User: The target is a DUF982 domain-containing protein from Rhizobiaceae.

Target sequence: MLTEHWSTPVRIGDSSINSPLQAHGFMMREWPNTKYLTFAEAHLAILAALDGRQSIEEARTRFVTAVLDAELDHPGFERLPTAGGLF

Starting nanobody, numbered sequentially: QVQLQESGGGLVQAGGSLRLSCAASGSISNIYITGWYRQAPGKEREFVAAIFDGDPQLYADSVKGRFTISRDNAKNTVYLQMNSLKPEDTAVYYCAVLKYGSPFWDYWGQGTQVTVSS

Predicted structure:
């Protein structure tokens, strides 16, 4: 299912990313302009999960790695509030 | 609509090389990712390599160091250089395109057969 939630939400600022579809949307519309290799790896894993070729939990793991690498969980993140970091 | 035409497949001995081409035509603005997938008989389609608009190139672990994806924007063509080919690389290879904002690989080529003999 495109809306199936992974077991533990990923928090970015005040946003809660609960599924591969929500993560895809965030990556396309709200991600900082700098896209590292970890972004590309996470995005392909998310697309695979949406296509049913990979587990949604594995896609979550990749997404978290990209979020941390891009420092989106950091209080100084310009695009997101400081209160809702990944942790 | 995007039309994708693969070419360059064929029969090759193990250790050999092939270069696949994926030529895109039609409404080709707004392409975000071009990828290569493959499907062997009786198996599910698997990811091989992808190239992002302006961004990095990614490879499946099974092909890292042997395959190289590249793009020629003047020709609207993406290439897959396949070196050190193995019998387990035998499959139909498909190129696919994902446009910005789409959660799906909406455009696929017809596929090109790669056969690696031992």
């Amino acid at each position: 299912m495109l809306t199936e939630h992974w077991s533990t939400p990923v928090r970015i600022g005040d946003s809660s990313i609960n599924s591969p579809l929500q993560a895809h949307g965030f990556m396309m519309r709200e991600w900082p302009n700098t896209k590292y290799l970890t972004f590309a790896e996470a995005h392909l894993a998310i697309l695979a999960a949406l296509d049913g070729r990979q587990s949604i939990e594995e896609a979550r793991t990749r997404f978290v790695t990209a979020v941390l690498d891009a420092e989106l969980d950091h209080p100084g993140f310009e695009r997101l509030p400081t209160a809702g970091g990944l942790f | 609509q995007v039309q994708l035409q693969e070419s360059g497949g064929g029969l090759v001995q193990a250790g050999g090389s092939l270069r696949l081409s994926c030529a895109a035509s039609g409404s080709i603005s707004n392409i975000y990712i071009t990828g290569w997938y493959r499907q062997a008989p009786g198996k599910e389609r698997e990811f091989v390599a992808a190239i992002f608009d302006g961004d990095p190139q990614l490879y499946a672990d099974s092909v890292k160091g042997r395959f190289t994806i590249s793009r020629d924007n003047a020709k609207n063509t993406v290439y897959l250089q396949m070196n050190s080919l193995k019998p387990e690389d035998t499959a139909v290879y498909y190129c696919a395109v994902l446009k910005y904002g789409s959660p799906f690989w909406d455009y696929w080529g017809q596929g090109t057969q790669v056969t690696v003999s031992s």

Model: Every structure and outcome here is computed, and none rests on a binding measurement.

User: The first design makes three nanobody swaps: Y32→F in CDR1, F52→Y in CDR2 and P103→I in CDR3. On the target, Y32 contacts M28 and hydrogen-bonds to H43, F52 contacts A40 and L44, and P103 contacts L21 and H24. Does this improve the fit?

Model: Yes, predicted binding improves, and this design becomes the reference. F32 still contacts the target's M28 and H43, while Y52 now hydrogen-bonds to H43 and the A40 backbone. I103 rests on target H24 and L50, though the nanobody's Y100 and F104 lose contacts. The new hydroxyl and nonpolar packing may both help, but no single swap can be credited.

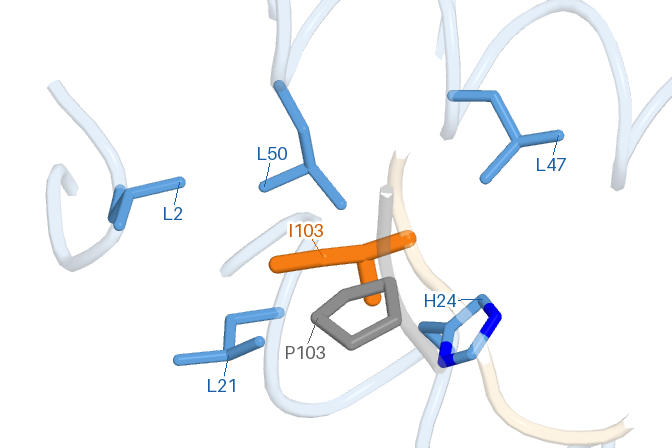
P103→I near target L21, H24 and L50, with the old side chain gray, the new one orange and target residues blue. Here and below, any dashes link polar atoms that lie close in one sampled model; the text goes by what most predictions agree on, which may be fewer bonds.

User: Q57 in CDR2 only grazes the target's L37. Rate Q57→T as positive, negative or null for predicted affinity.

Model: Negative, by the prediction. T57 grazes the same residue, so the contacts don't explain the drop. The reference stays.

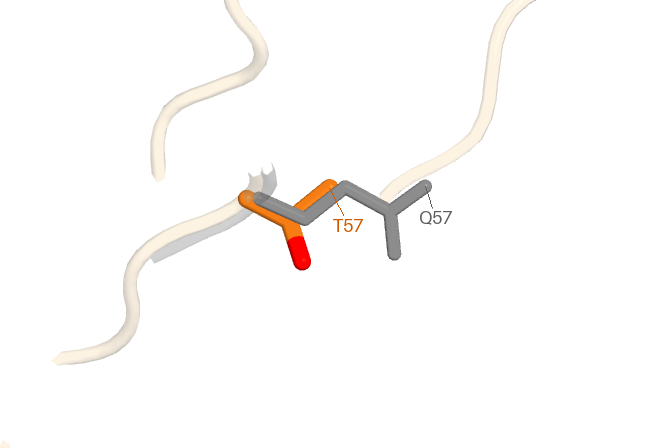
Q57→T, with no target residue close enough to show.

User: F32 lies against the target's M28 and H43. Give a verdict on F32→S: is modelled binding tighter, looser or the same?

Model: Much looser in the model, with no reliable placement on the target. Serine is probably too small and polar to cover the surface that the ring does.

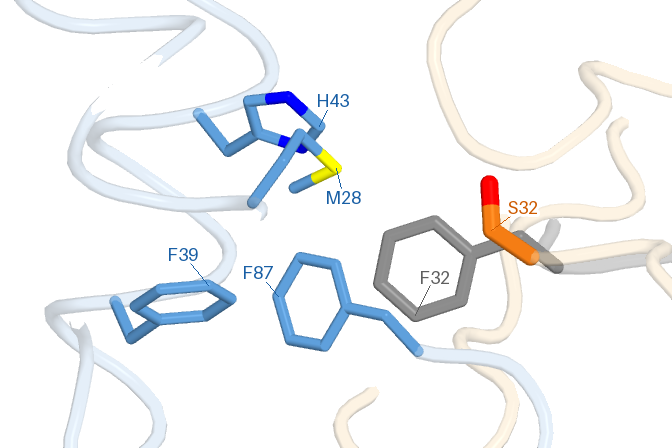
F32→S with target M28, F39 and H43.

User: L58 in CDR2 sits among the target's L37, A40, E41 and L44. Might L58→Y be expected to bind more poorly?

Model: Yes, far poorer binding is expected, and the binding position becomes uncertain. A long, rigid tyrosine may not fit where leucine nestles against the target's helix.

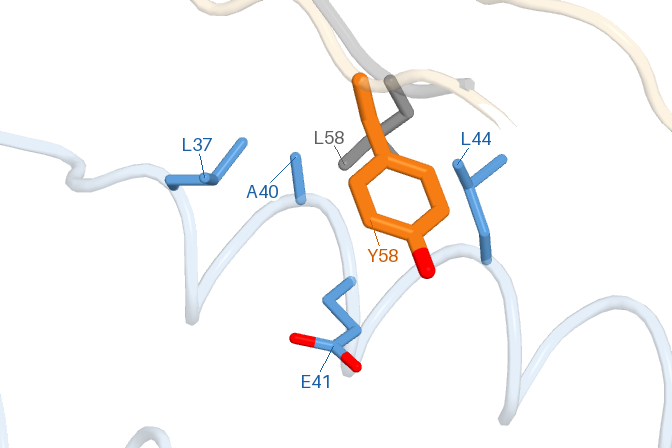
L58→Y with target L37, A40, E41 and L44.

User: How does Y52→D with L58→I change computed affinity? Y52 hydrogen-bonds to the target's A40 and H43, and L58 contacts its L37, A40, E41 and L44.

Model: It lowers predicted affinity sharply, leaving no dependable complex. Aspartate trades the ring for a short, charged group, and isoleucine branches closer to the backbone than leucine. Either could be responsible.

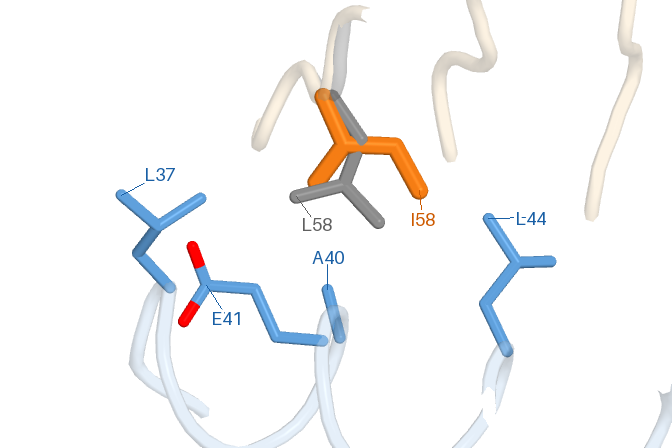
L58→I, overlaid on the earlier design's pose, with target L37, A40, E41 and L44.

User: F32 covers the target's M28 and H43, and S102 in CDR3 has a backbone hydrogen bond to its H24. Does F32→Q with S102→T improve complementarity?

Model: No, modelled binding worsens. Q32 only brushes the target's M28 and H43, and T102 stays near H24 without the hydrogen bond. Both losses plausibly contribute.

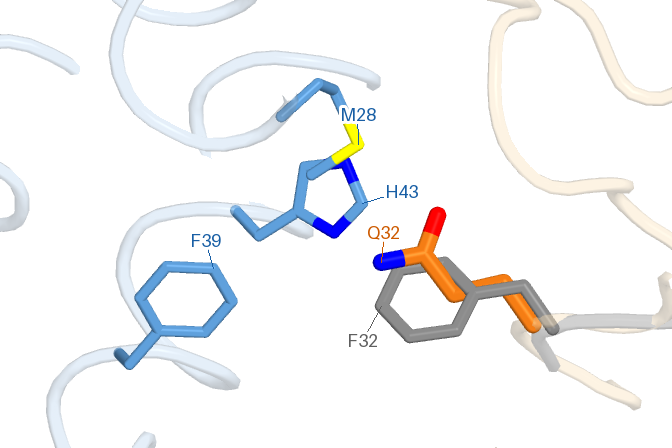
F32→Q with target M28, F39 and H43.

User: Rate Y52→F, P56→A and I103→V together. On the target, Y52 bonds to A40 and H43, P56 in CDR2 rests on A40, and I103 contacts H24 and L50.

Model: Strongly negative in the prediction, with no trustworthy arrangement of the two proteins. The design removes a hydrogen-bonding hydroxyl and trims two nonpolar side chains, and their separate costs are unknown.

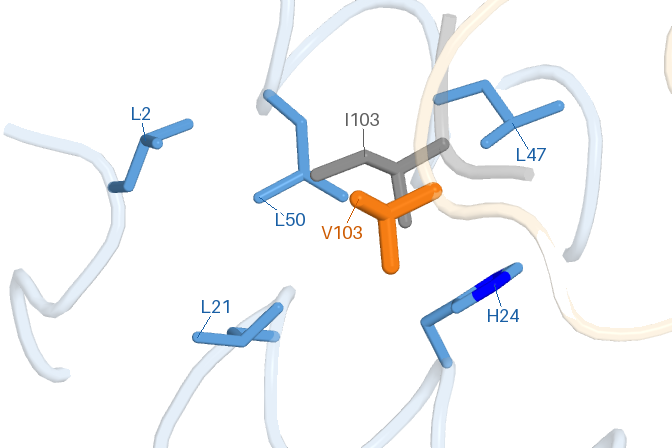
I103→V with target L21, H24, L47 and L50.

User: What is the verdict on Y52→F with I103→N, starting from those same contacts?

Model: Much looser, as computed, and again the nanobody has no clear placement. Phenylalanine cannot make tyrosine's side-chain hydrogen bonds, and asparagine is probably a poor partner for the target's L50. The starting design does dock with F52, so the missing hydroxyl may not be the whole explanation.

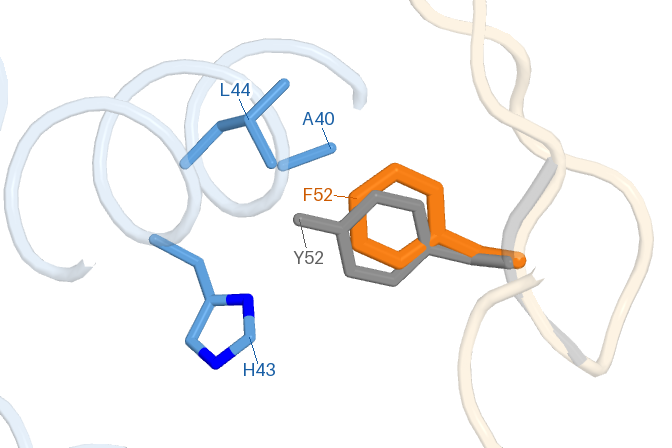
Y52→F, overlaid on the earlier design's pose, with target A40, H43 and L44.

User: S102 has that backbone hydrogen bond to the target's H24. Might S102→H be expected to bind more poorly?

Model: No, predicted binding is similar. H102 keeps the bond, which may be why the side-chain change matters little. The reference keeps serine.

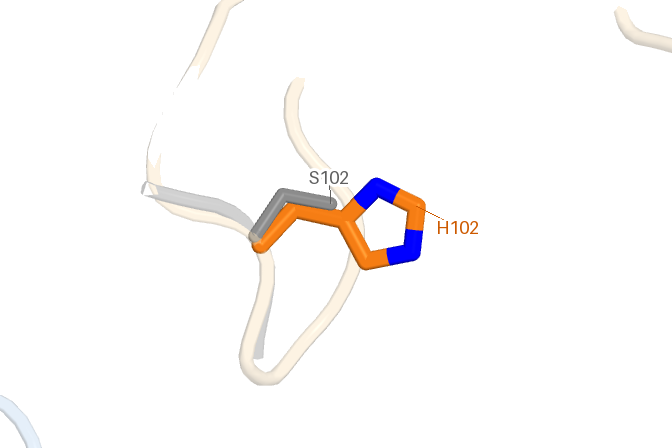
S102→H, with no target residue near enough to be drawn.

User: Y52 both packs against and bonds to the target's A40 and H43. How does Y52→R change modelled affinity?

Model: It is predicted to lower it greatly, and no convincing complex forms. Arginine can donate hydrogen bonds, but its flexible, charged side chain probably cannot reproduce the fit of a ring tipped with a hydroxyl.

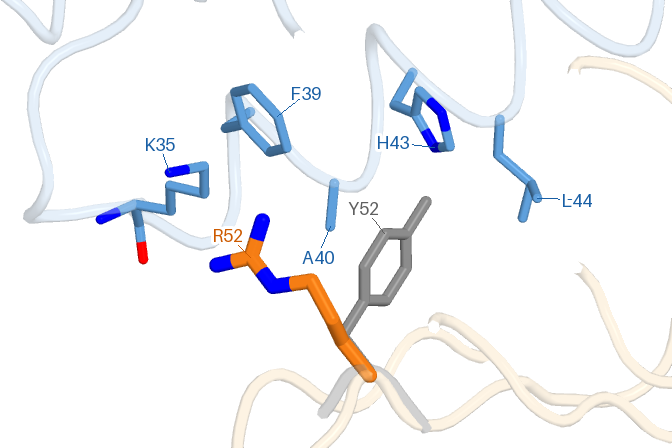
Y52→R, overlaid on the earlier design's pose, with target K35, F39, A40 and H43.

User: D55 in CDR2 has no consistent contact with the target. Does D55→G improve the fit?

Model: Yes, predicted binding improves, and G55 joins the reference. It has no consistent contact either, so the interface offers no direct explanation. Glycine may let the loop turn more comfortably.

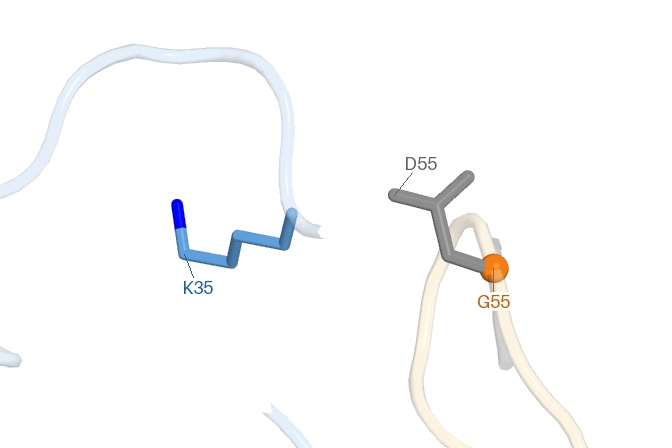
D55→G with target K35.

User: P56 now rests on the target's L37 and A40. Is P56→D positive, negative or null?

Model: Strongly negative, according to the model, which cannot place this design with any certainty. A carboxylate against those nonpolar side chains would probably lose water without gaining a partner.

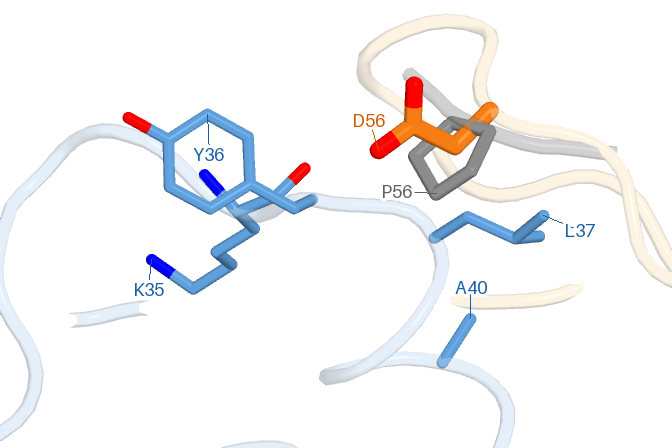
P56→D, overlaid on the earlier design's pose, with target K35, Y36, L37 and A40.

User: And the verdict on P56→V, at that same contact with the target's L37 and A40?

Model: Tighter, in the prediction, so V56 enters the reference. Valine lightly touches the target's K35, Y36, L37 and A40. It keeps the position nonpolar and may suit the loop's shape better, though such light contacts only partly explain the gain.

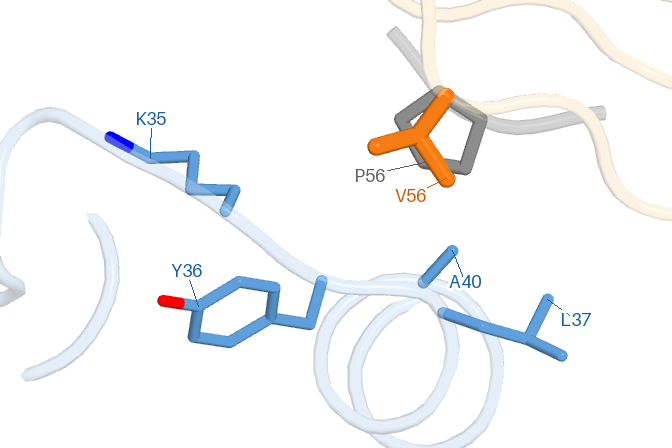
P56→V with target K35, Y36, L37 and A40.

User: Might a design with F32→Y, V56→S and L58→V be predicted to bind more poorly? On the target, F32 contacts M28, F39 and H43, V56 skims K35 through L37 plus A40, and L58 contacts L37, A40, E41 and L44.

Model: Yes, much poorer binding is expected. Y32 loses the target's F39, S56 loses Y36 and L37, and V58 also loses L37. The nanobody's W105 gains target L44, while its I33 leaves target H43. Uncovering L37 is a plausible cost, but the swaps are not separated.

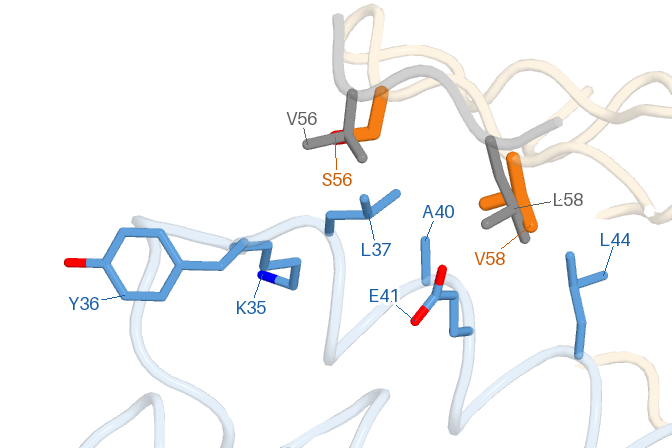
L58→V and V56→S with target K35, Y36, L37, A40, E41 and L44.

User: How does F32→S with Y52→H change computed affinity? F32 covers the target's M28, F39 and H43, and Y52 bonds to its A40 backbone and H43.

Model: Predicted affinity falls steeply, and the nanobody shifts position. S32 hardly reaches the target's M28 and H43. H52 contacts target F39, A40, H43 and L44 and keeps the H43 bond, but loses the one to A40. CDR3 gains the target's M28, R29 and K35 while losing its H24 bond and its L50 and D51 contacts. F32→S alone is very costly in an earlier design, so histidine's share is unclear.

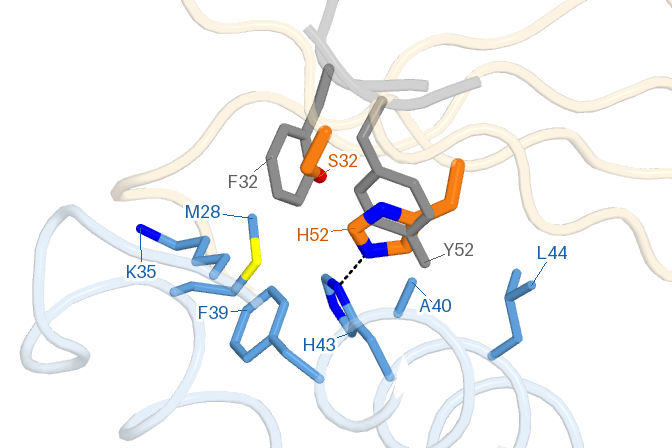
Y52→H and F32→S with target M28, F39, A40, H43 and L44.

User: Y52 bonds to the target's A40 and H43, and L98 in CDR3 leans on its L47. Does Y52→W with L98→I improve complementarity?

Model: No, computed binding worsens greatly, and no binding position is well supported. Tryptophan is bulkier and lacks the hydroxyl, while isoleucine reshapes the contact with the target's L47. Either might disrupt the fit.

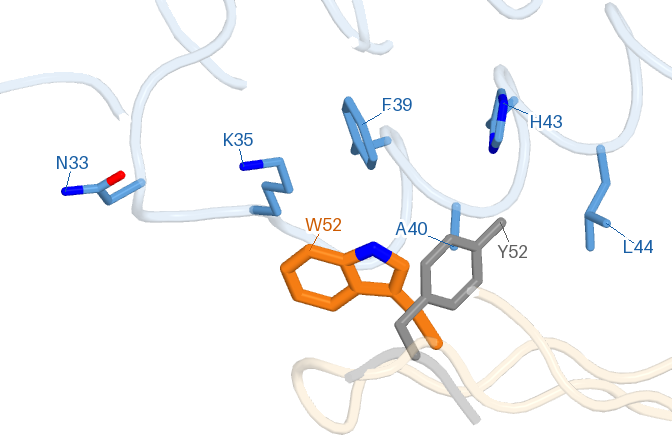
Y52→W with target K35, F39, A40, H43 and L44.

User: I33 in CDR1 presses on the target's H43, and Q57 grazes its L37. Rate I33→V with Q57→T.

Model: Positive, by the prediction, and both swaps go into the reference. V33 touches the target's H43 only lightly, and T57 still grazes L37, so the contacts don't account for the gain. Q57→T alone is unfavorable in an earlier design. Either I33→V outweighs it, or its effect depends on its neighbors, which now include G55 and V56.

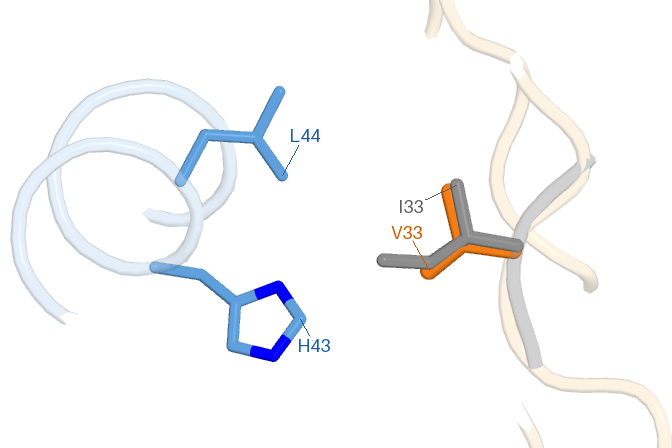
I33→V with target H43 and L44.

User: F32 now contacts the target's M28, K35, F39 and H43. Give a verdict on F32→Y.

Model: About the same in the model, so the reference keeps F32. Y32 holds the target's M28 and H43 but loses K35 and F39, and the nanobody's V56 loses target Y36. A ring over M28 and H43 appears to supply most of this position's value.

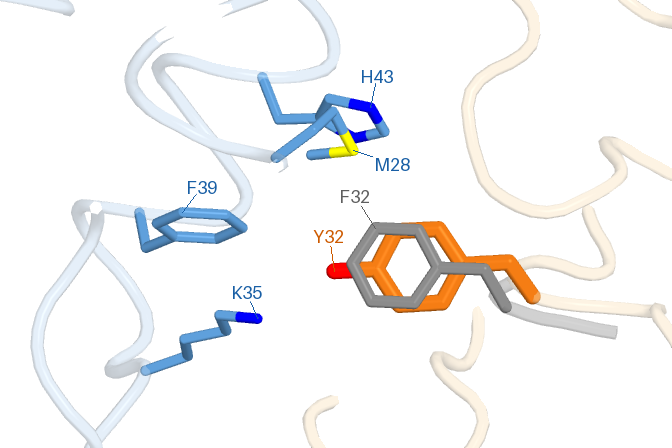
F32→Y with target M28, K35, F39 and H43.

User: Might F32→N, replacing that same ring on the target's M28, K35, F39 and H43, be expected to bind more poorly?

Model: Yes, far poorer binding is predicted. N32 makes only faint contact with the target's M28 and H43, while the nanobody's V56 and Y100 lose target Y36 and M28, respectively. As with serine, a small polar side chain probably leaves this patch uncovered.

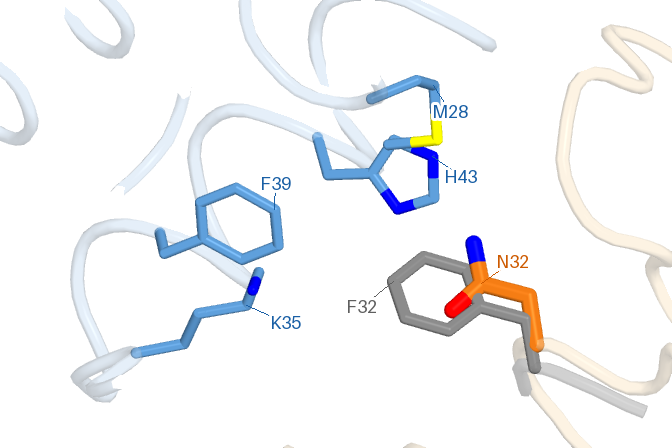
F32→N with target M28, K35, F39 and H43.

User: Which design comes out best, and what does this target want from a binder?

Model: The best carries Y32→F, I33→V, F52→Y, D55→G, P56→V, Q57→T and P103→I. It is predicted to bind far better than the starting nanobody, with a confidently modelled interface.

Final sequence: QVQLQESGGGLVQAGGSLRLSCAASGSISNIFVTGWYRQAPGKEREFVAAIYDGGVTLYADSVKGRFTISRDNAKNTVYLQMNSLKPEDTAVYYCAVLKYGSIFWDYWGQGTQVTVSS

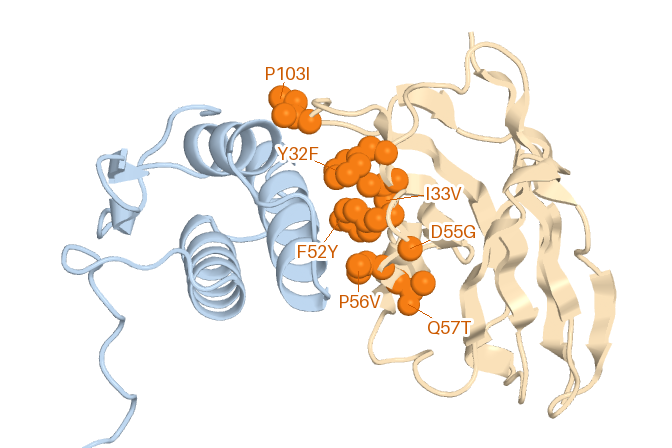
The whole final complex, with the target pale blue, the nanobody pale orange and side chains that differ from the start as orange spheres.

The predictions favor a largely nonpolar surface against the target's helices, with a few well-placed hydrogen bonds. Nanobody position 32 needs an aromatic ring, phenylalanine or tyrosine, over the target's M28 and H43. Position 52 does best with tyrosine, bonding to target H43 and the A40 backbone. Leucine at 58 fits among target L37, A40, E41 and L44, and the adjacent loop favors glycine at 55 and valine at 56.

In CDR3, L98 covers the target's L47, Y100 meets M28 and I103 contacts H24 and L50, though none is swapped alone. Position 102 accepts serine or histidine, both keeping the backbone bond to target H24. The framework's F47 adds contact with target L44.

The predictions argue against small polar residues at 32, arginine at 52, aspartate at 56 and tyrosine at 58. Other replacements at 52 and 58 also fare poorly, but only alongside further swaps, so the case against each is less certain.